# Side-chain replacements in a minibinder against an archaeal N-acetyltransferase

The target, an archaeal 2,3,4,5-tetrahydropyridine-2,6-dicarboxylate N-acetyltransferase, presents a largely nonpolar site. Aromatic and aliphatic side chains line a helical surface, which adjoins loops and a strand carrying a few polar groups. Such a surface offers little hydrogen bonding, so the chemical problem is to exclude water from it with side chains of matching shape. All structures and effects on binding described here come from computation rather than experiment.

Target sequence: MVKMKRRLQITKASGKNSLHQWWRVKCPFFTAINYCVVCLAKKMPSLTLKNILLRSIEVKIGRDASIAPDVDIDFLYPELIEIGENAIIGYGATILAHEFLIDEYRTGKVIIGKDALIGAKAIILAGVKIGKGARVGAGSVVCEDVKENSFVAGLPAREIRKG

Starting binder, 81 residues: DNYGSSEDGAEEGARALLLLFLSSGSEEIMRLFLEAMAKKVKMKEVFELLVESLLSLEGLSEETKKLLIKVKKEVKKKIFN

Here is the predicted structure of the unmutated complex.
Amino acid sequence: MVKMKRRLQITKASGKNSLHQWWRVKCPFFTAINYCVVCLAKKMPSLTLKNILLRSIEVKIGRDASIAPDVDIDFLYPELIEIGENAIIGYGATILAHEFLIDEYRTGKVIIGKDALIGAKAIILAGVKIGKGARVGAGSVVCEDVKENSFVAGLPAREIRKG
Amino acid sequence: DNYGSSEDGAEEGARALLLLFLSSGSEEIMRLFLEAMAKKVKMKEVFELLVESLLSLEGLSEETKKLLIKVKKEVKKKIFN
């Protein structure tokens, strides 16, 4: 295999734009509740309370994980997101566990490893695993797994090595 | 195709659902929504913070805000004693 692939579950749309059909896959009440919680968590100054809020909608968050302000957590599939112990999620980062396309809908579990650092405004796509101790540069878009203790950056993110 | 859109419109849909559940004109729908919220978050203090954030939503009438405050008190008493 030349390139790592994301772990995605793919469902074909029923002949309409898949975004218009999201209510068929998630309960509207719980989706609205999840959205409220994510919006409040983005503004919550207490790191402890923020983690409690996000855990209440089934985001898996390890001990001492630090989530900066304005982080967007996927509110449709928060239960597919795992943030490891002592990980740092930088200001304004986005963690997605789903993708709506014109003719299909995708979901994928996201795992952010222990001690990982997600740079400010980075975007983590559905189905990506960030290895233990890995670092994601600010503003990067991560479309594939990141090895333990490696550094990736860019759009799309690629491993950065000392030459 | 590349990867899906990072701004797919689910947020706009979720906001519209929030307004629908709060401004439907049905006290029963609002009560069911707030009860589900209270049971989901399980902590009285978190529930109150969430309802306070709902009161700050643009688009709510003053009548809806008054009803939201009333229903919040009733749900809090029912779920958290």

Each variant is made from, and compared with, the best design so far, called the parent.

## Valine in place of Ala10, leucine in place of Val46

This variant is predicted to bind the target better than its parent. Val10, in the binder's first helix, keeps the alanine's contact with target Phe75, and Leu46, in the third helix, keeps the valine's contact with target Leu53. Elsewhere, binder Leu49 reaches target Leu40, while binder Leu32 and Leu54 lose touch with target Phe29 and Cys36, respectively.

Both replacements add hydrocarbon next to nonpolar partners and may bury more surface, although their contributions cannot be separated. Both are carried forward.

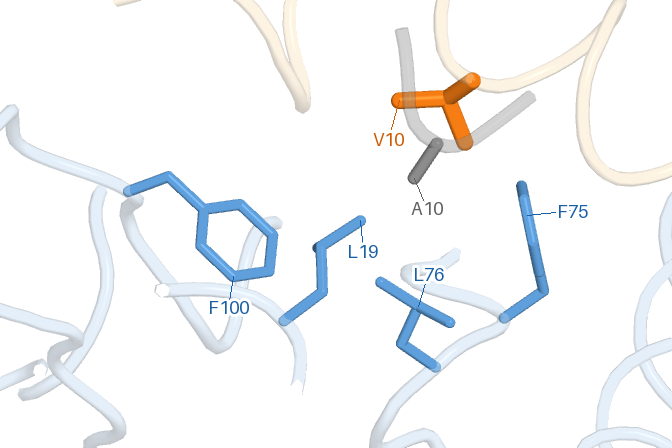
Valine in place of Ala10 near target Leu19, Phe75, Leu76 and Phe100, with the old side chain gray, the new one orange and target residues blue. The close-ups each come from a single predicted structure, whose polar contacts are dashed; only those that persist from model to model count as bonds in the text.

## Tryptophan in place of Phe21, leucine in place of Phe33

With these replacements, the binder is expected to grip the target far less well. In the parent, Phe21 of the first helix lies against target Pro28, Phe29 and Ala32, and Phe33 of the second helix against target Phe29, Ala32 and Ile33. The variant cannot be placed reliably on the target, so its contacts are unknown. Enlarging one ring while removing its neighbor plausibly spoils their joint fit, and the parent is kept.

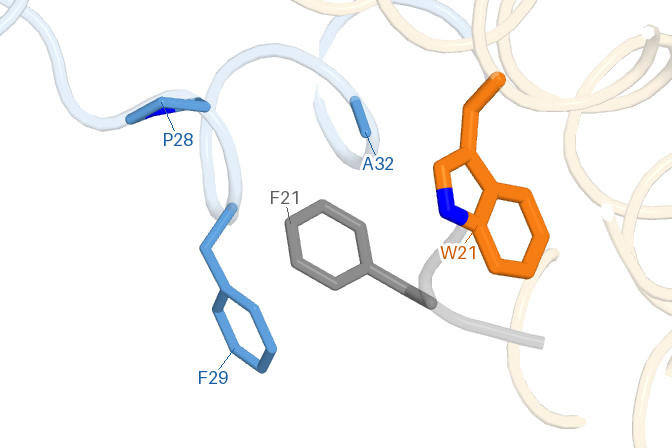
Tryptophan in place of Phe21, laid onto the parent's pose beside target Pro28, Phe29 and Ala32.

## Histidine in place of Val10

Histidine at this position hurts computed binding severely. Val10 rests against target Phe75, whereas His10 finds no stable partner. The binder shifts, and its Leu18 and Leu49 lose contact with target Cys36 and Leu40, respectively. A larger, polar ring apparently does not suit a space that accepts alanine or valine. Val10 stays.

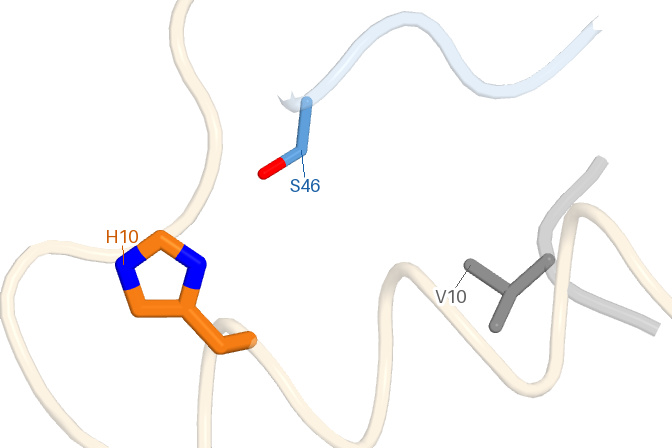
Histidine in place of Val10 with target Ser46, the old binder laid onto the new pose.

## Methionine in place of Phe21, tryptophan in place of Phe33

With this pair in place, the modelled binder engages the target far worse than the parent does. Met21 retains target Phe29 but gives up Pro28 and Ala32. Trp33 keeps the phenylalanine's partners, reaches target Cys36 and forms a hydrogen bond to the backbone of target Phe29.

The added contacts therefore do not ensure a better interface. The cost may lie in the ring lost at position 21, the bulk added at 33, or both. Neither replacement is retained.

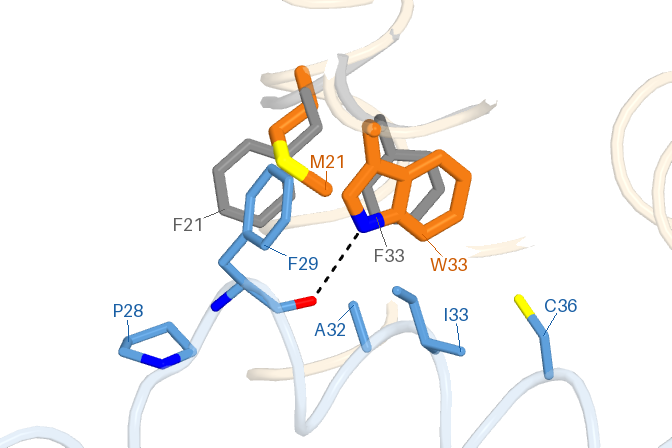
Methionine in place of Phe21 and tryptophan in place of Phe33, with target Pro28, Phe29, Ala32, Ile33 and Cys36.

## Methionine in place of Leu50

The predicted effect on affinity is detrimental. Leu50, in the binder's third helix, sits against target Cys36, Val37 and Leu40, and methionine touches the same residues, so the contacts do not explain the loss. Branched leucine may fill the space more snugly than a flexible, linear chain. The parent keeps Leu50.

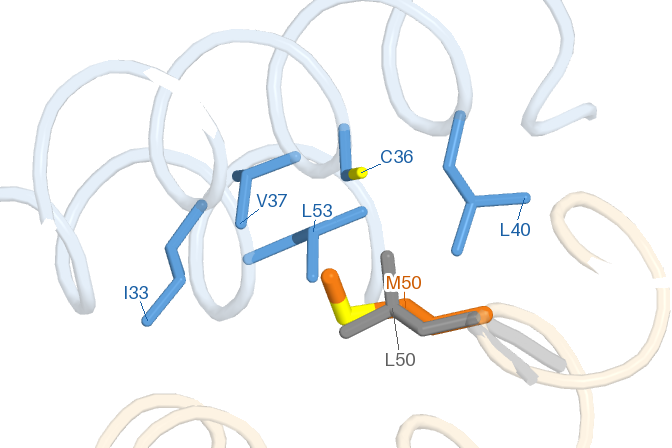
Methionine in place of Leu50, with target Ile33, Cys36, Val37, Leu40 and Leu53.

## Methionine in place of Leu17

This replacement leaves the binder's predicted grip about as it was. Both side chains extend from the first helix to target Pro28. Binder Tyr3 gains a contact with target Val141, and binder Arg15 a hydrogen bond to target Tyr35, without net benefit. Either nonpolar chain seems adequate against the proline ring, and the parent is unchanged.

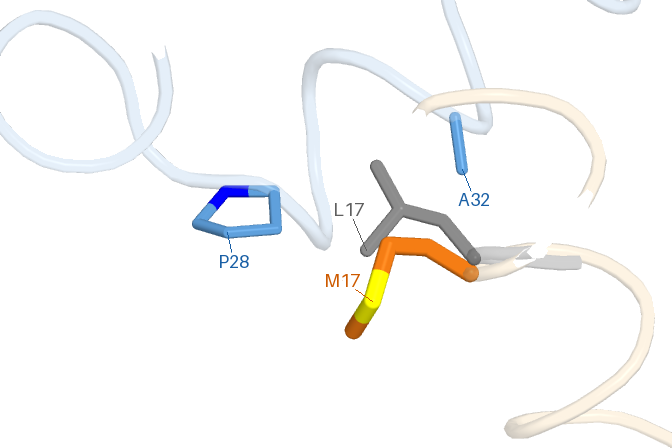
Methionine in place of Leu17, beside target Pro28 and Ala32.

## Isoleucine in place of Phe33

The isoleucine variant is computed to be a far worse binder than the parent. Phe33 spans target Phe29, Ala32 and Ile33, but the binder's isoleucine reaches only Phe29. Because this replacement is made alone, it shows that nonpolar character is not enough here. The shorter, beta-branched chain probably leaves bare a surface that the flat ring covers. Phe33 is retained.

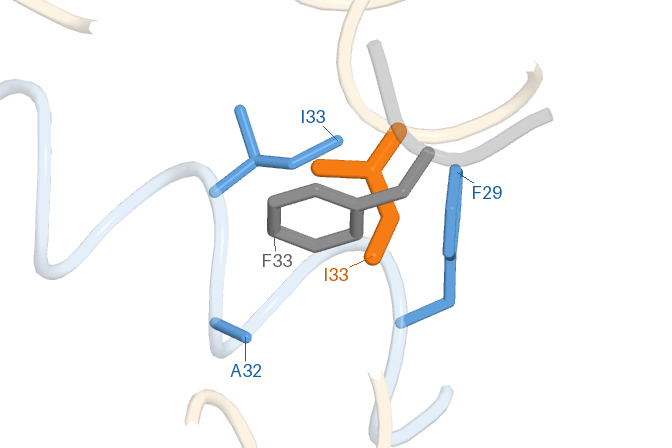
Isoleucine in place of binder Phe33, with target Phe29, Ala32 and Ile33.

## Phenylalanine in place of Leu50

With phenylalanine here, the binder's modelled hold on the target is much weaker. The ring keeps target Cys36 but loses Val37 and Leu40. Nearby contacts rearrange: binder Met37 exchanges target Cys36 for Val37, binder Lys40 meets target Ile33, and binder Leu46 meets target Leu49.

A rigid ring seems unable to settle where leucine does. Together with the methionine result, this suggests that position 50 selects for shape, and Leu50 again stays.

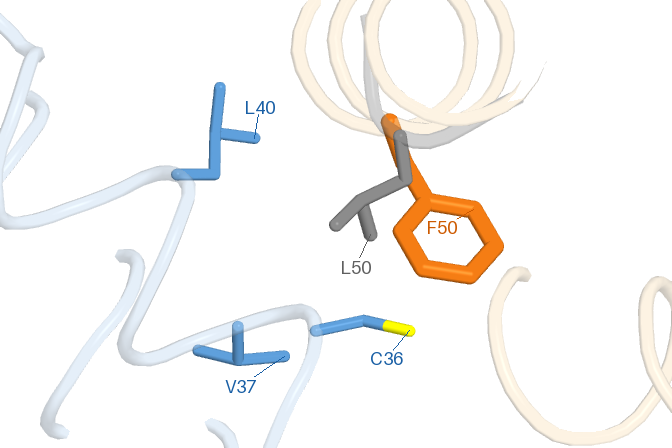
Phenylalanine in place of Leu50, with target Cys36, Val37 and Leu40.

## Valine in place of Leu18

This replacement helps predicted binding. Leu18, in the first helix, touches target Ala32, Tyr35 and Cys36. Valine keeps Ala32 and Cys36 but no longer reaches Tyr35, while binder Lys40 gains a contact with target Ser56.

The contacts alone do not account for the improvement. One possibility is that the shorter side chain relieves crowding and lets the helices sit together more comfortably. Val18 joins the parent.

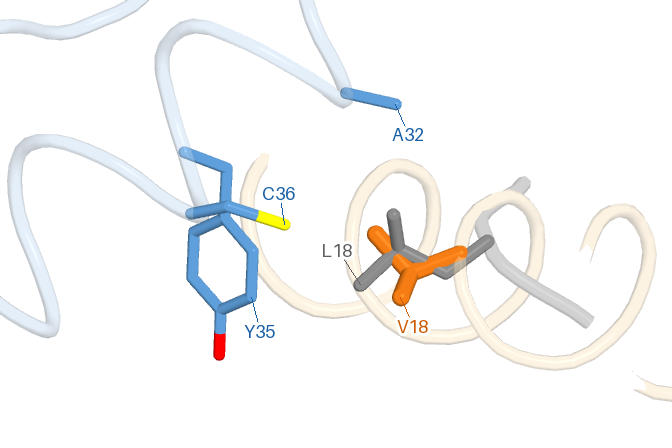
Valine in place of Leu18, with target Ala32, Tyr35 and Cys36.

## Histidine in place of Asn2, tyrosine in place of Leu17, methionine in place of Ser53

With these replacements in place, the target is predicted to be engaged better than by the parent. Position 2, in the binder's N-terminal loop, makes no lasting target contact in either form. Tyr17 lies against target Trp22 and Pro28, as leucine does in this parent. Ser53, in the third helix, has no stable partner, whereas Met53 extends to target Cys36, Cys39 and Leu40. Binder Glu11 also gains a hydrogen bond to target Tyr35.

Methionine covers nonpolar surface beyond the reach of serine, and a tyrosine ring is a reasonable match for tryptophan and proline. Either could contribute, but no variant isolates them. All three replacements are carried forward.

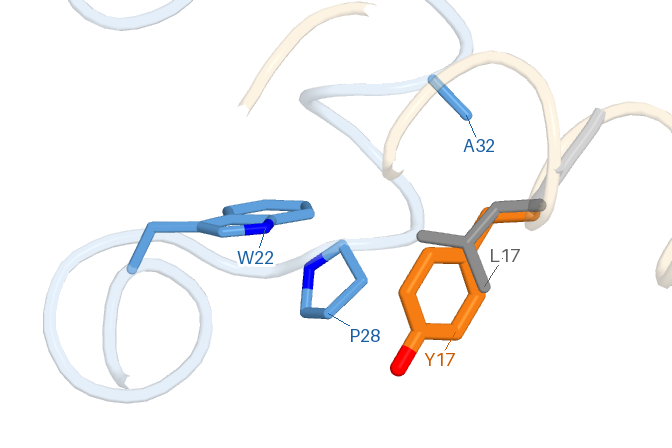
Tyrosine in place of Leu17, with target Trp22, Pro28 and Ala32.

## Glycine in place of Ser6

No appreciable effect on affinity is expected from this replacement. Ser6, at the start of the first helix, contacts target Phe100, while glycine only grazes target Leu19 and Phe100. The small polar side chain probably contributes little against these nonpolar groups. The parent keeps serine.

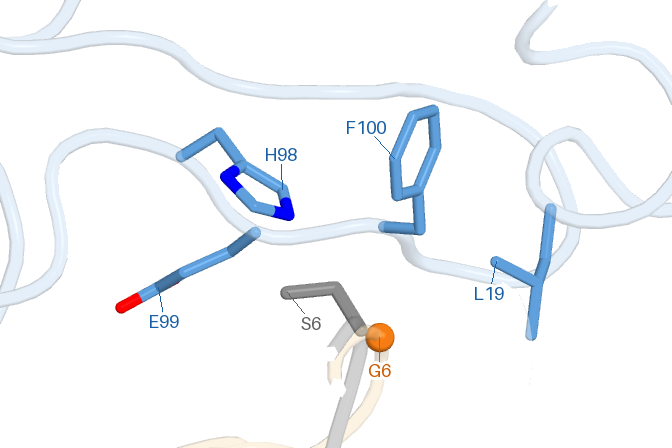
Glycine in place of Ser6, with target Leu19, His98, Glu99 and Phe100.

## Histidine in place of both Gly4 and Glu7

The two histidines leave the computed grip essentially unchanged. Gly4, in the N-terminal loop, has no stable target contact, and His4 reaches target Ile123. Glu7, in the first helix, touches target Leu96 and lies near the like charge of target Asp74. His7 removes that pairing, keeps Leu96 and adds target Phe75. These apparently favorable changes bring no net gain, and neither is adopted.

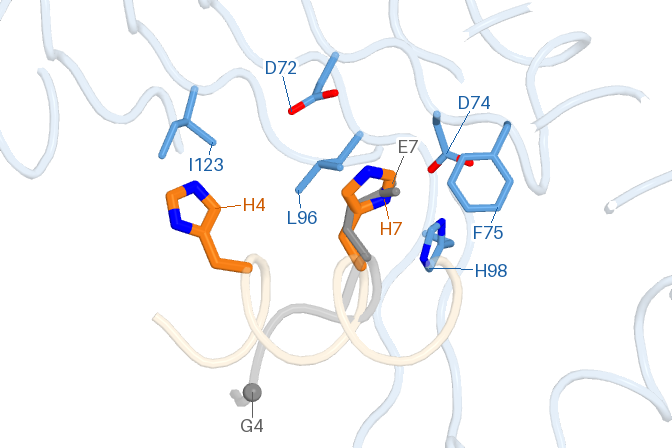
Histidine in place of Gly4 and Glu7, with target residues including Asp74, Phe75, Leu96 and Ile123.

## Glutamine in place of both Phe33 and Glu45, tryptophan in place of Leu50

This variant is predicted to bind far worse than the parent. Phe33 and Leu50 ordinarily cover the target helix from Phe29 to Leu40, while Glu45, in the binder's third helix, has no regular partner. The model yields no dependable arrangement for the new complex.

A polar amide at 33 and a bulky ring at 50 are both likely liabilities, given the earlier single replacements at those positions, but their shares are unknown. The parent stands.

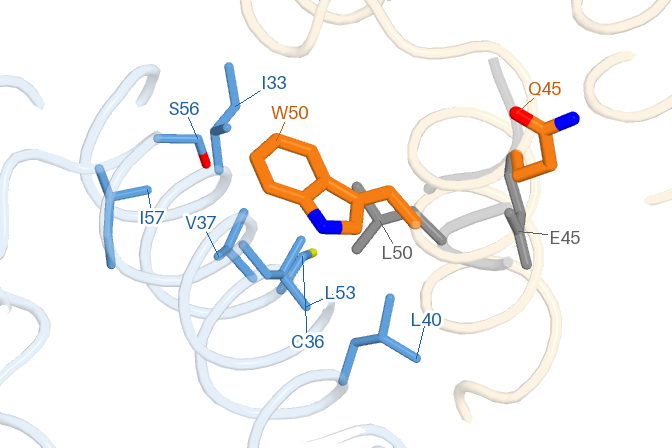
Tryptophan in place of Leu50 and glutamine in place of Glu45, laid onto the parent's pose near target Cys36, Val37, Leu40 and Leu53.

## Histidine in place of Glu7

With this replacement alone, the binder is expected to hold the target about as well as before. His7 again keeps target Leu96, adds Phe75 and removes the negative charge near target Asp74. The repulsion is perhaps weak because water screens it at the edge of the site. Glu7 remains.

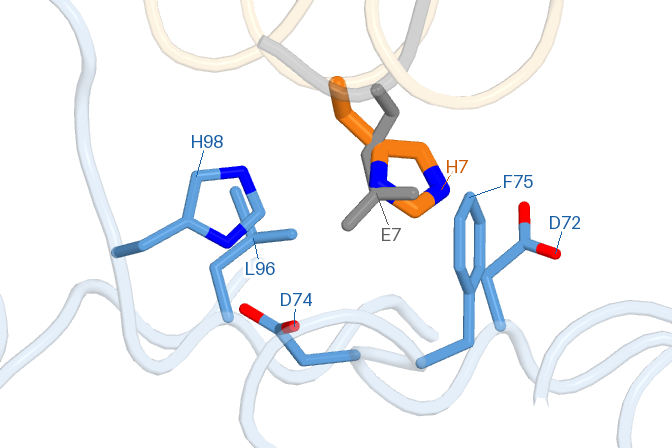
Histidine in place of Glu7, with target Asp72, Asp74, Phe75, Leu96 and His98.

## Glutamate in place of Lys77

This charge reversal neither helps nor hurts predicted binding. Position 77 lies in the binder's fourth helix, and neither side chain makes steady contact with the target, which probably explains the indifference. The replacement is not carried forward.

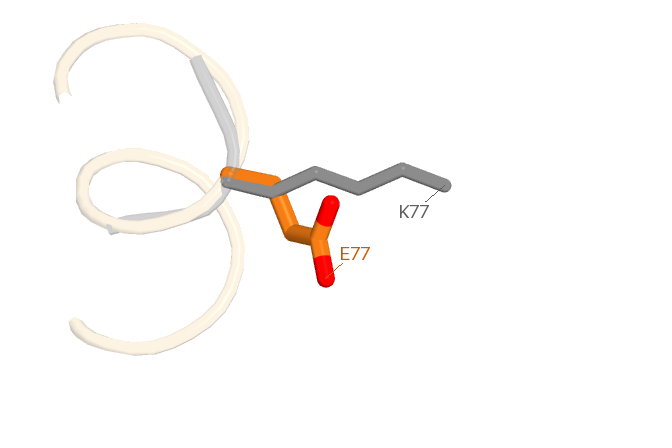
Glutamate in place of Lys77, with no target residue close enough to be drawn.

## The resulting design and the site's preferences

The best design differs from the start by His2, Val10, Tyr17, Val18, Leu46 and Met53. It is predicted to bind far better than the starting design, and its interface is modelled with confidence.

Final sequence: DHYGSSEDGVEEGARAYVLLFLSSGSEEIMRLFLEAMAKKVKMKELFELLVEMLLSLEGLSEETKKLLIKVKKEVKKKIFN

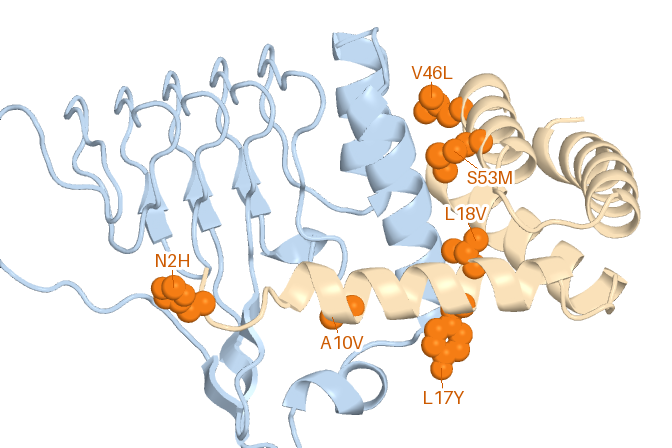
The final complex, with the target pale blue, the binder pale orange and side chains that differ from the start as orange spheres.

The predictions favor a nonpolar binding face matched to the target in size and shape. Its clearest requirements are phenylalanine at binder position 33, over target Phe29, Ala32 and Ile33, and leucine at 50, against target Cys36, Val37 and Leu40. Binder Phe21 is also worth keeping beside target Phe29, though it is only ever replaced together with Phe33. Compact side chains suit binder position 18, facing target Ala32 and Cys36, and position 10, where valine ends up among target Trp22, Phe75, Leu76 and Phe100.

Binder Tyr17, Leu46 and Met53 cover further nonpolar surface and belong to favored combinations, without individual proof of benefit. Binder Glu11 and Arg15 supply hydrogen bonds to target Tyr35, while the replacements tried at binder positions 4, 6, 7 and 77 make little difference. The predictions argue against histidine at 10, isoleucine at 33, methionine or phenylalanine at 50, and replacing both interface phenylalanines at once.